The target, a bacterial four-helix bundle protein: MDKRTFSFESLDAYRVARRLVCEVYELQKRFPVEERYALCDQIRRAVISVTSNIAEGSGRKSYKEKIHFIEISFGSLTETFSQLINAQDLGYLSENDVENIRPLFNHVAALLSNLKKRYERESSKP

The starting antibody Fv: VH: EVQLVESGGGLVQPGGSLRLSCAASGFKNKVARYHWVRQAPGKGLEWVAAIMTARDLTYYADSVKGRFTISADTSKNTAYLQMNSLRAEDTAVYYCSRIESGPGLDVWGQGTLVTVSS VL: DIQMTQSPSSLSASVGDRVTITCRASQDIDDYLAWYQQKPGKAPKLLIYSATSLQSGVPSRFSGSRSGTDFTLTISSLQPEDFATYYCQQNDSRPSTFGQGTKVEIK

Co-folded model of the target and the binder:
């Protein structure tokens, strides 16, 4: 085992969240040029924060801090989805565009919840 | 199924006025992005005007600015192009497009012919 | 205004040929370029948006690419139904502008 990897690279929440980042980046390409430095910027920052906060939490020593960063990641996930709804309301995305990506958001949400529960269990070990 | 139907084209004298309508059906979203694109006989496509109803933004080609007005009535799912001070060079088939998704013009009507001739 | 220069203005090709059409923008337009197909007497049909993204329902033989301000529409294996005029359109700036069109004829 010569390859050095960070622990977060093997987390299921991180792996699937990386796929979510790619899909949101493709979806925001559908936004009009008027949003290039507005909604496009905001949604890219929000979805990147999903993966960033998983990684940040993995590097913290205390489980309380680990859990906190998973909660921030979850907040970034919901912020990203809210911005997709805003894009739909503004007429940039169809209802189908948003509904097609919803299962991936739900999957990431479930994985974040499971990771939080894992950290909670580990924090209570004698 | 989404559809757009243009109407209101016809023969008009130079200096006259005409109002085009673009009736939309099958779209679920209340807000809309409408574009008018015209094509003179035997010529290419020319972008004319656009409206983004969610942002209250309108845009015009320089060739029509001050003479044409784009508007939309969201309650009727209809866009309009009011054309004033018409000139012979405005003779074209006028297409309406309403964007369902993306930055490209994805849904088009069949076009309505405007002929400006004395 | 941004000028869009298409080339060639027309071409003839055989069924199965690889066809490329180019469009050059007079300034940087990022990826805000679309490709349309238009058959005689019909409205244009969107093929490619954002320079490289294939519109839903468009055959995979169509593709778009970008190099700086040069954009390319490629038909990997020309079919009889691809007989049409093709237009590029920039949507980076208002007023939006189209290229002058490329007529594709089948030999």

The site spans two stretches of helix and loop on the target. One runs from K29 to R36, with charged side chains flanking the nonpolar F31, P32 and V33. The other runs from Q88 to D97, offering L90, Y92 and accessible backbone. Numbering is sequential along each chain, not Kabat or IMGT. All structures and binding outcomes here are computed rather than measured. Each design is compared with the template, meaning the best so far, initially the starting Fv.

Heavy-chain V31->W + M52->L + L57->A ranks far worse. In the template, heavy-chain V31 rests against target L90, heavy-chain M52 covers target P32 and E34, and heavy-chain L57 only grazes E34. The mutant has no reliable predicted placement. Tryptophan may be too bulky for the valine's spot, but its effect can't be separated from the others.

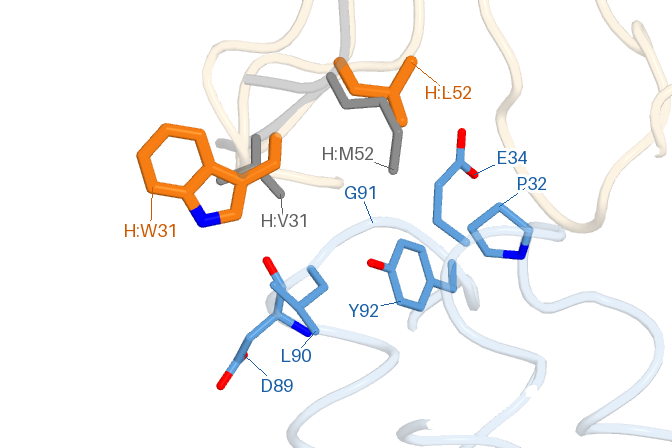
Heavy-chain V31->W + M52->L near target P32, E34 and L90, with old side chains gray, new ones orange and target residues blue. These views use one predicted model apiece and draw its polar contacts as dashes; the text goes by what most predictions agree on, which may be fewer bonds.

Heavy-chain I99->G + P103->D also ranks far worse. Both sit in CDR-H3, where the isoleucine has no lasting target contact and the proline lies against target R30. Aspartate might seem a natural partner for arginine, yet no dependable complex emerges. Adding glycine while removing proline may loosen the loop too much.

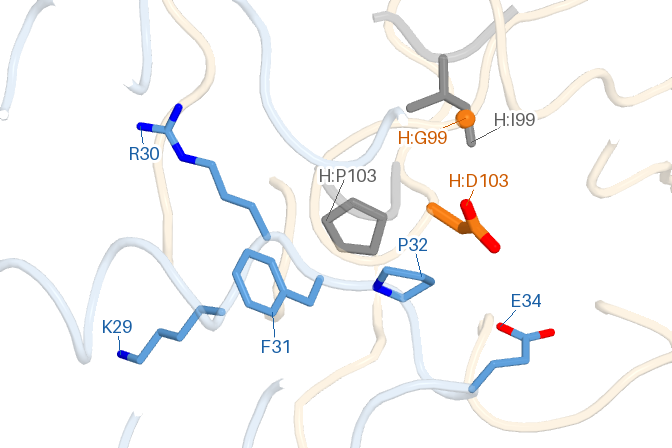
Heavy-chain I99->G + P103->D overlaid on the template's pose, near target K29, R30 and P32.

With heavy-chain R55->H + P103->S + light-chain D30->K, the design ranks far worse, and its binding mode is uncertain. The original arginine forms a salt bridge with target E35, the proline contacts target R30, and the aspartate pairs with target R36. Histidine is mostly neutral and lysine reverses the charge, so poorer charge matching is a plausible contributor.

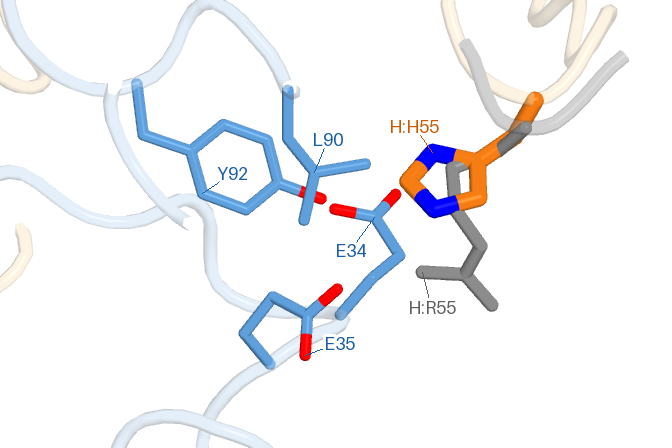
Heavy-chain R55->H beside target E34 and E35.

Heavy-chain K28->R + N29->D + G102->Y ranks worse. In CDR-H1, arginine drops the lysine's salt bridge to target E95, and aspartate loses the asparagine's hydrogen bond to the target Q88 backbone. In CDR-H3, tyrosine leans on target R30 but gives up the glycine's backbone-to-backbone bond with target Y92. Neighboring heavy-chain S101 also loses its bond to target D97, suggesting the loop shifts.

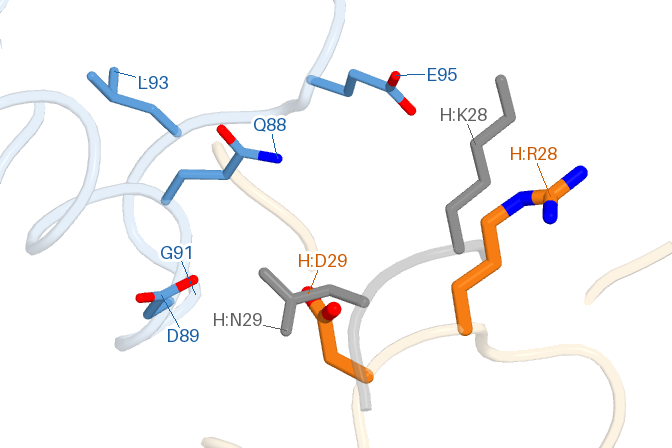
Heavy-chain K28->R + N29->D near target Q88, G91 and E95.

Heavy-chain N29->Q + light-chain Y49->W ranks better and becomes the template. Glutamine keeps the amide and adds reach, hydrogen-bonding to the backbone of target L93 as well as Q88. The tryptophan, a framework residue, gives up tyrosine's hydrogen bond to target R30 but lies across both K29 and R30, whose long carbon chains suit a broad ring. Heavy-chain S101 picks up a hydrogen bond to target R30. Either mutation, or both, could account for the gain.

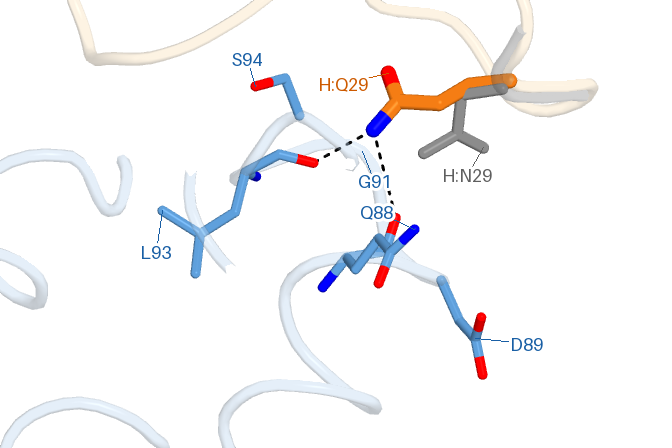
Heavy-chain N29->Q beside target Q88 and L93.

The combination heavy-chain R33->L + light-chain Y32->R + T52->N ranks far better, and all three carry forward. Leucine in CDR-H1 loses arginine's hydrogen bond to the target G91 backbone but contacts target P32 in addition to Y92, a sensible nonpolar match. Heavy-chain E100 gains a backbone bond with target S94, while heavy-chain Q29 swaps its bond to target L93 for contact with D89.

The new CDR-L1 arginine still touches target V33 but sits near the like-charged target R36, which hardly explains an improvement. Light-chain position 52 makes no consistent contact either way. Leucine looks the likeliest contributor, though it isn't tested alone.

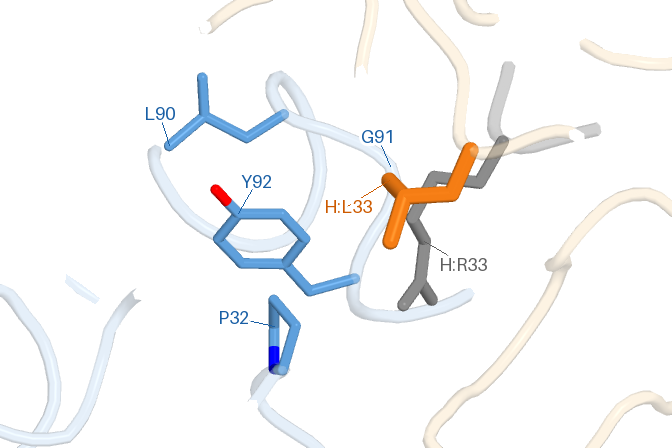
Heavy-chain R33->L among target P32, G91 and Y92.

Heavy-chain V31->K + G102->Q + light-chain D92->R ranks far worse, with no trustworthy pose to inspect. The old contacts suggest several problems. Lysine puts a charge where valine meets target L90, and glutamine adds bulk where the glycine backbone bonds to target R30 and Y92. In CDR-L3, arginine would turn a salt bridge with target R36 into repulsion.

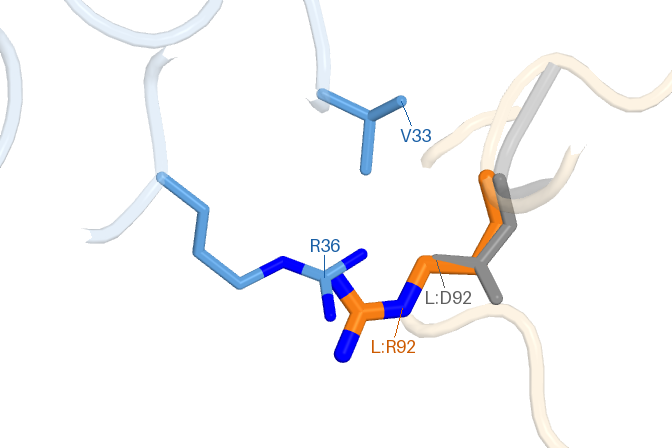
Light-chain D92->R overlaid on the template's pose, near target V33 and R36.

Making heavy-chain G102->S + P103->E gives a design that ranks far worse. Glutamate preserves the proline's contact with target R30, but serine loses the glycine's backbone bonds to target R30 and Y92. Heavy-chain L33 also comes away from target P32 and Y92. Perhaps this loop needs a backbone shape that only glycine adopts easily.

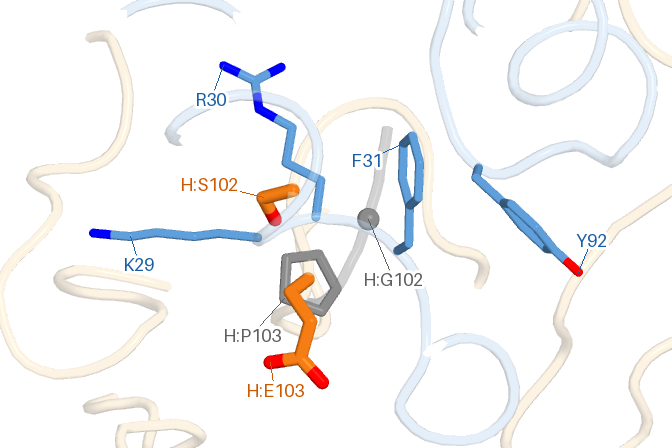
Heavy-chain G102->S + P103->E near target R30 and Y92.

Heavy-chain Q29->R + L33->R + light-chain N91->D ranks far worse. Heavy-chain R29 keeps the bond to the target Q88 backbone but loses contact with D89, and light-chain position 91 just brushes target V33 before and after. Restoring heavy-chain R33 recovers the bond to target G91 at the expense of touching P32, and heavy-chain E100 lets go of target S94. That reversal supports the case for leucine without proving it.

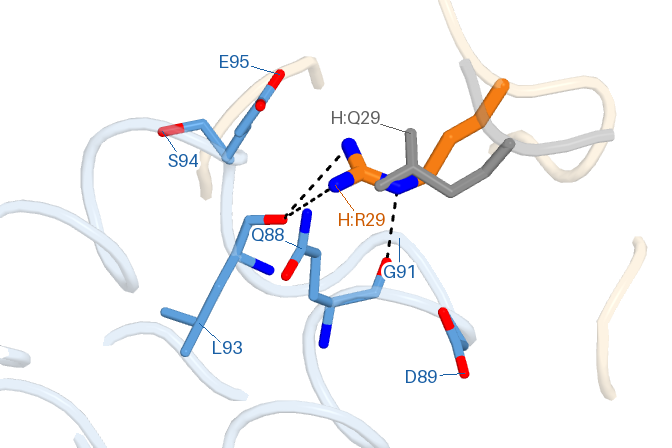
Heavy-chain Q29->R beside target Q88 and D89.

For heavy-chain L33->V + R55->S + light-chain S53->A, the ranking is far worse. Valine, apparently too short for target P32 and Y92, only skims L90 and G91. The new serine forfeits the salt bridge to target E35, while the alanine removes just a faint contact with target E26. Heavy-chain Q29 also loses its bond to target Q88.

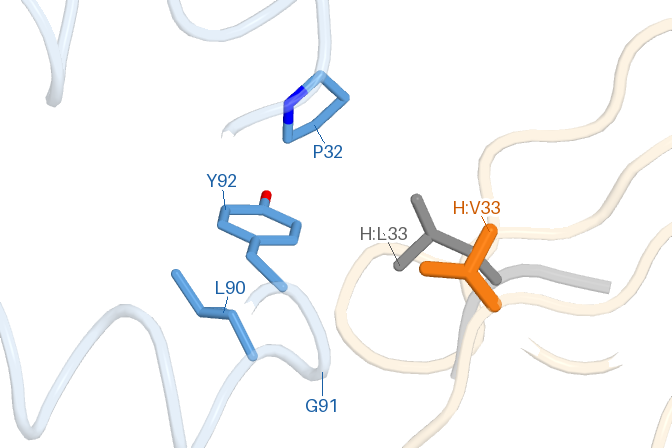
Heavy-chain L33->V with target P32, L90, G91 and Y92.

Heavy-chain M52->E + light-chain N91->R ranks far worse and cannot be placed with confidence. The methionine lies against target P32, E34 and Y92, so glutamate would bring a negative charge to a partly nonpolar patch beside another acid. Arginine might also crowd target V33, which the asparagine only just reaches.

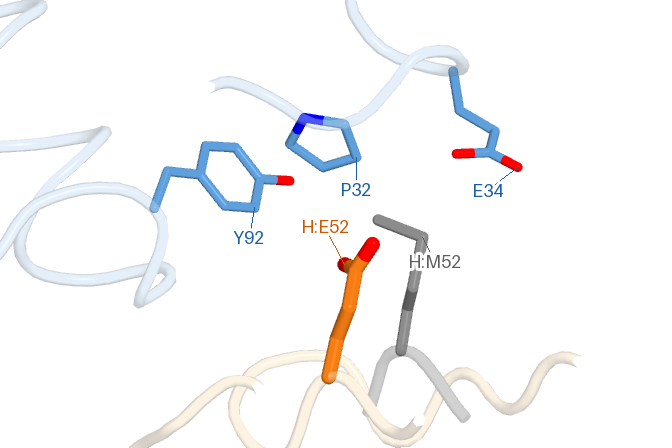
Heavy-chain M52->E near target P32, E34 and Y92.

Heavy-chain K28->P + A32->G + light-chain N91->D ranks better and takes over as the template. The contacts don't explain why. Proline removes the salt bridge to target E95, heavy-chain position 32 stays off the target, and light-chain position 91 still only grazes target V33. A change in CDR-H1 shape is one possibility.

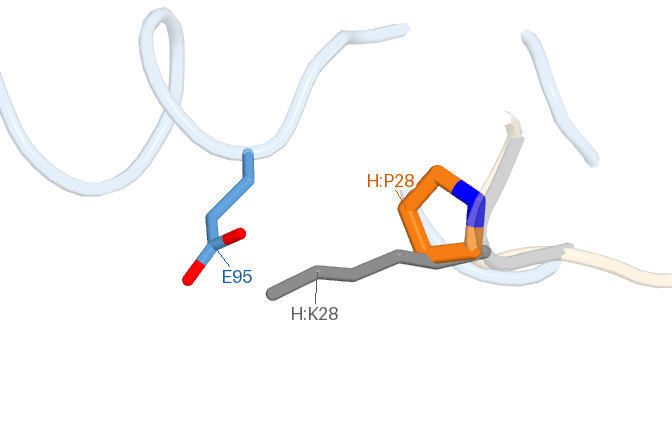
Heavy-chain K28->P with target E95.

A design with heavy-chain M52->V + Y59->R + light-chain S50->L ranks worse. Locally it looks reasonable: valine keeps methionine's partners, arginine replaces a hydrogen bond to target E34 with a salt bridge, and leucine makes fuller contact with target K29. The cost may lie nearby. Light-chain W49 loses target K29, light-chain R32 loses target V33 and the F31 backbone, and light-chain D31 ends up near the like-charged target E26.

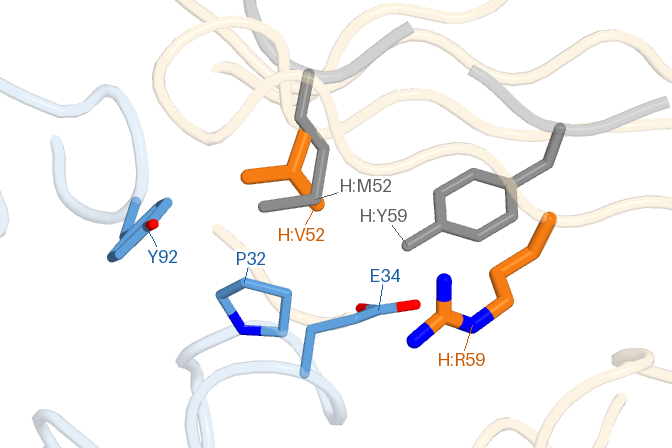
Heavy-chain M52->V + Y59->R beside target P32, E34 and Y92.

Heavy-chain L33->I + E100->D + G102->T ranks far worse. Isoleucine retains target P32 and Y92, which points suspicion toward CDR-H3. There, aspartate loses the backbone bond with target S94, threonine loses those with target R30 and Y92, and heavy-chain S101 no longer bonds to target R30 or D97.

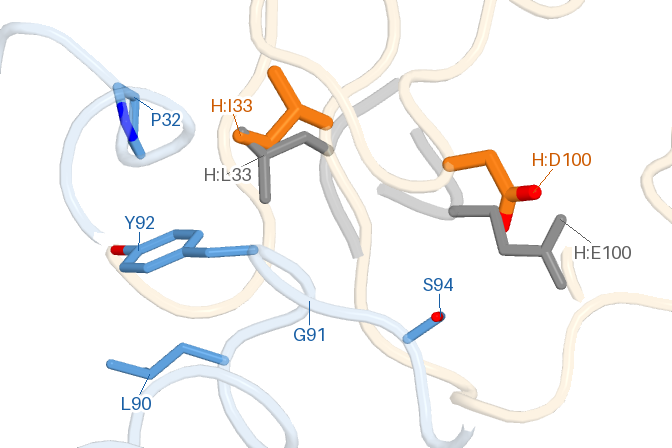
Heavy-chain L33->I + E100->D near target P32, Y92 and S94.

The best design overall carries heavy-chain K28->P + N29->Q + A32->G + R33->L + light-chain Y32->R + Y49->W + T52->N + N91->D. It ranks far better than the start and has a confidently predicted interface.

Its sequence: VH: EVQLVESGGGLVQPGGSLRLSCAASGFPQKVGLYHWVRQAPGKGLEWVAAIMTARDLTYYADSVKGRFTISADTSKNTAYLQMNSLRAEDTAVYYCSRIESGPGLDVWGQGTLVTVSS VL: DIQMTQSPSSLSASVGDRVTITCRASQDIDDRLAWYQQKPGKAPKLLIWSANSLQSGVPSRFSGSRSGTDFTLTISSLQPEDFATYYCQQDDSRPSTFGQGTKVEIK

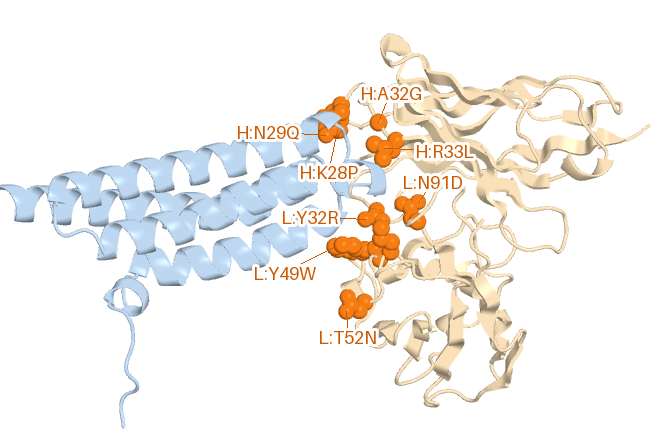
The final complex, with the target pale blue, the binder pale orange and side chains that differ from the start as orange spheres.

Against this target, the predictions favor a nonpolar center, with heavy-chain L33 and M52 on target P32 and Y92, and heavy-chain V31 on target L90. They also favor an intact heavy-chain E100-S101-G102-P103 segment, which hydrogen-bonds to target R30, Y92, S94 and D97, largely through its backbone. Around that, the preferred residues are an amide at heavy-chain 29 for the target Q88 backbone and a broad aromatic at light-chain 49 for target K29 and R30. Opposite charges complete the interface: heavy-chain R55 with target E35, light-chain R94 with target E34, and light-chain D92 with target R36.

Because the mutations come in groups, single-position lessons remain inferences. Still, the predictions argue against replacing heavy-chain G102 or P103, putting charge at heavy-chain 31, 33 or 52, shortening heavy-chain L33, or reversing the charges that face target R36.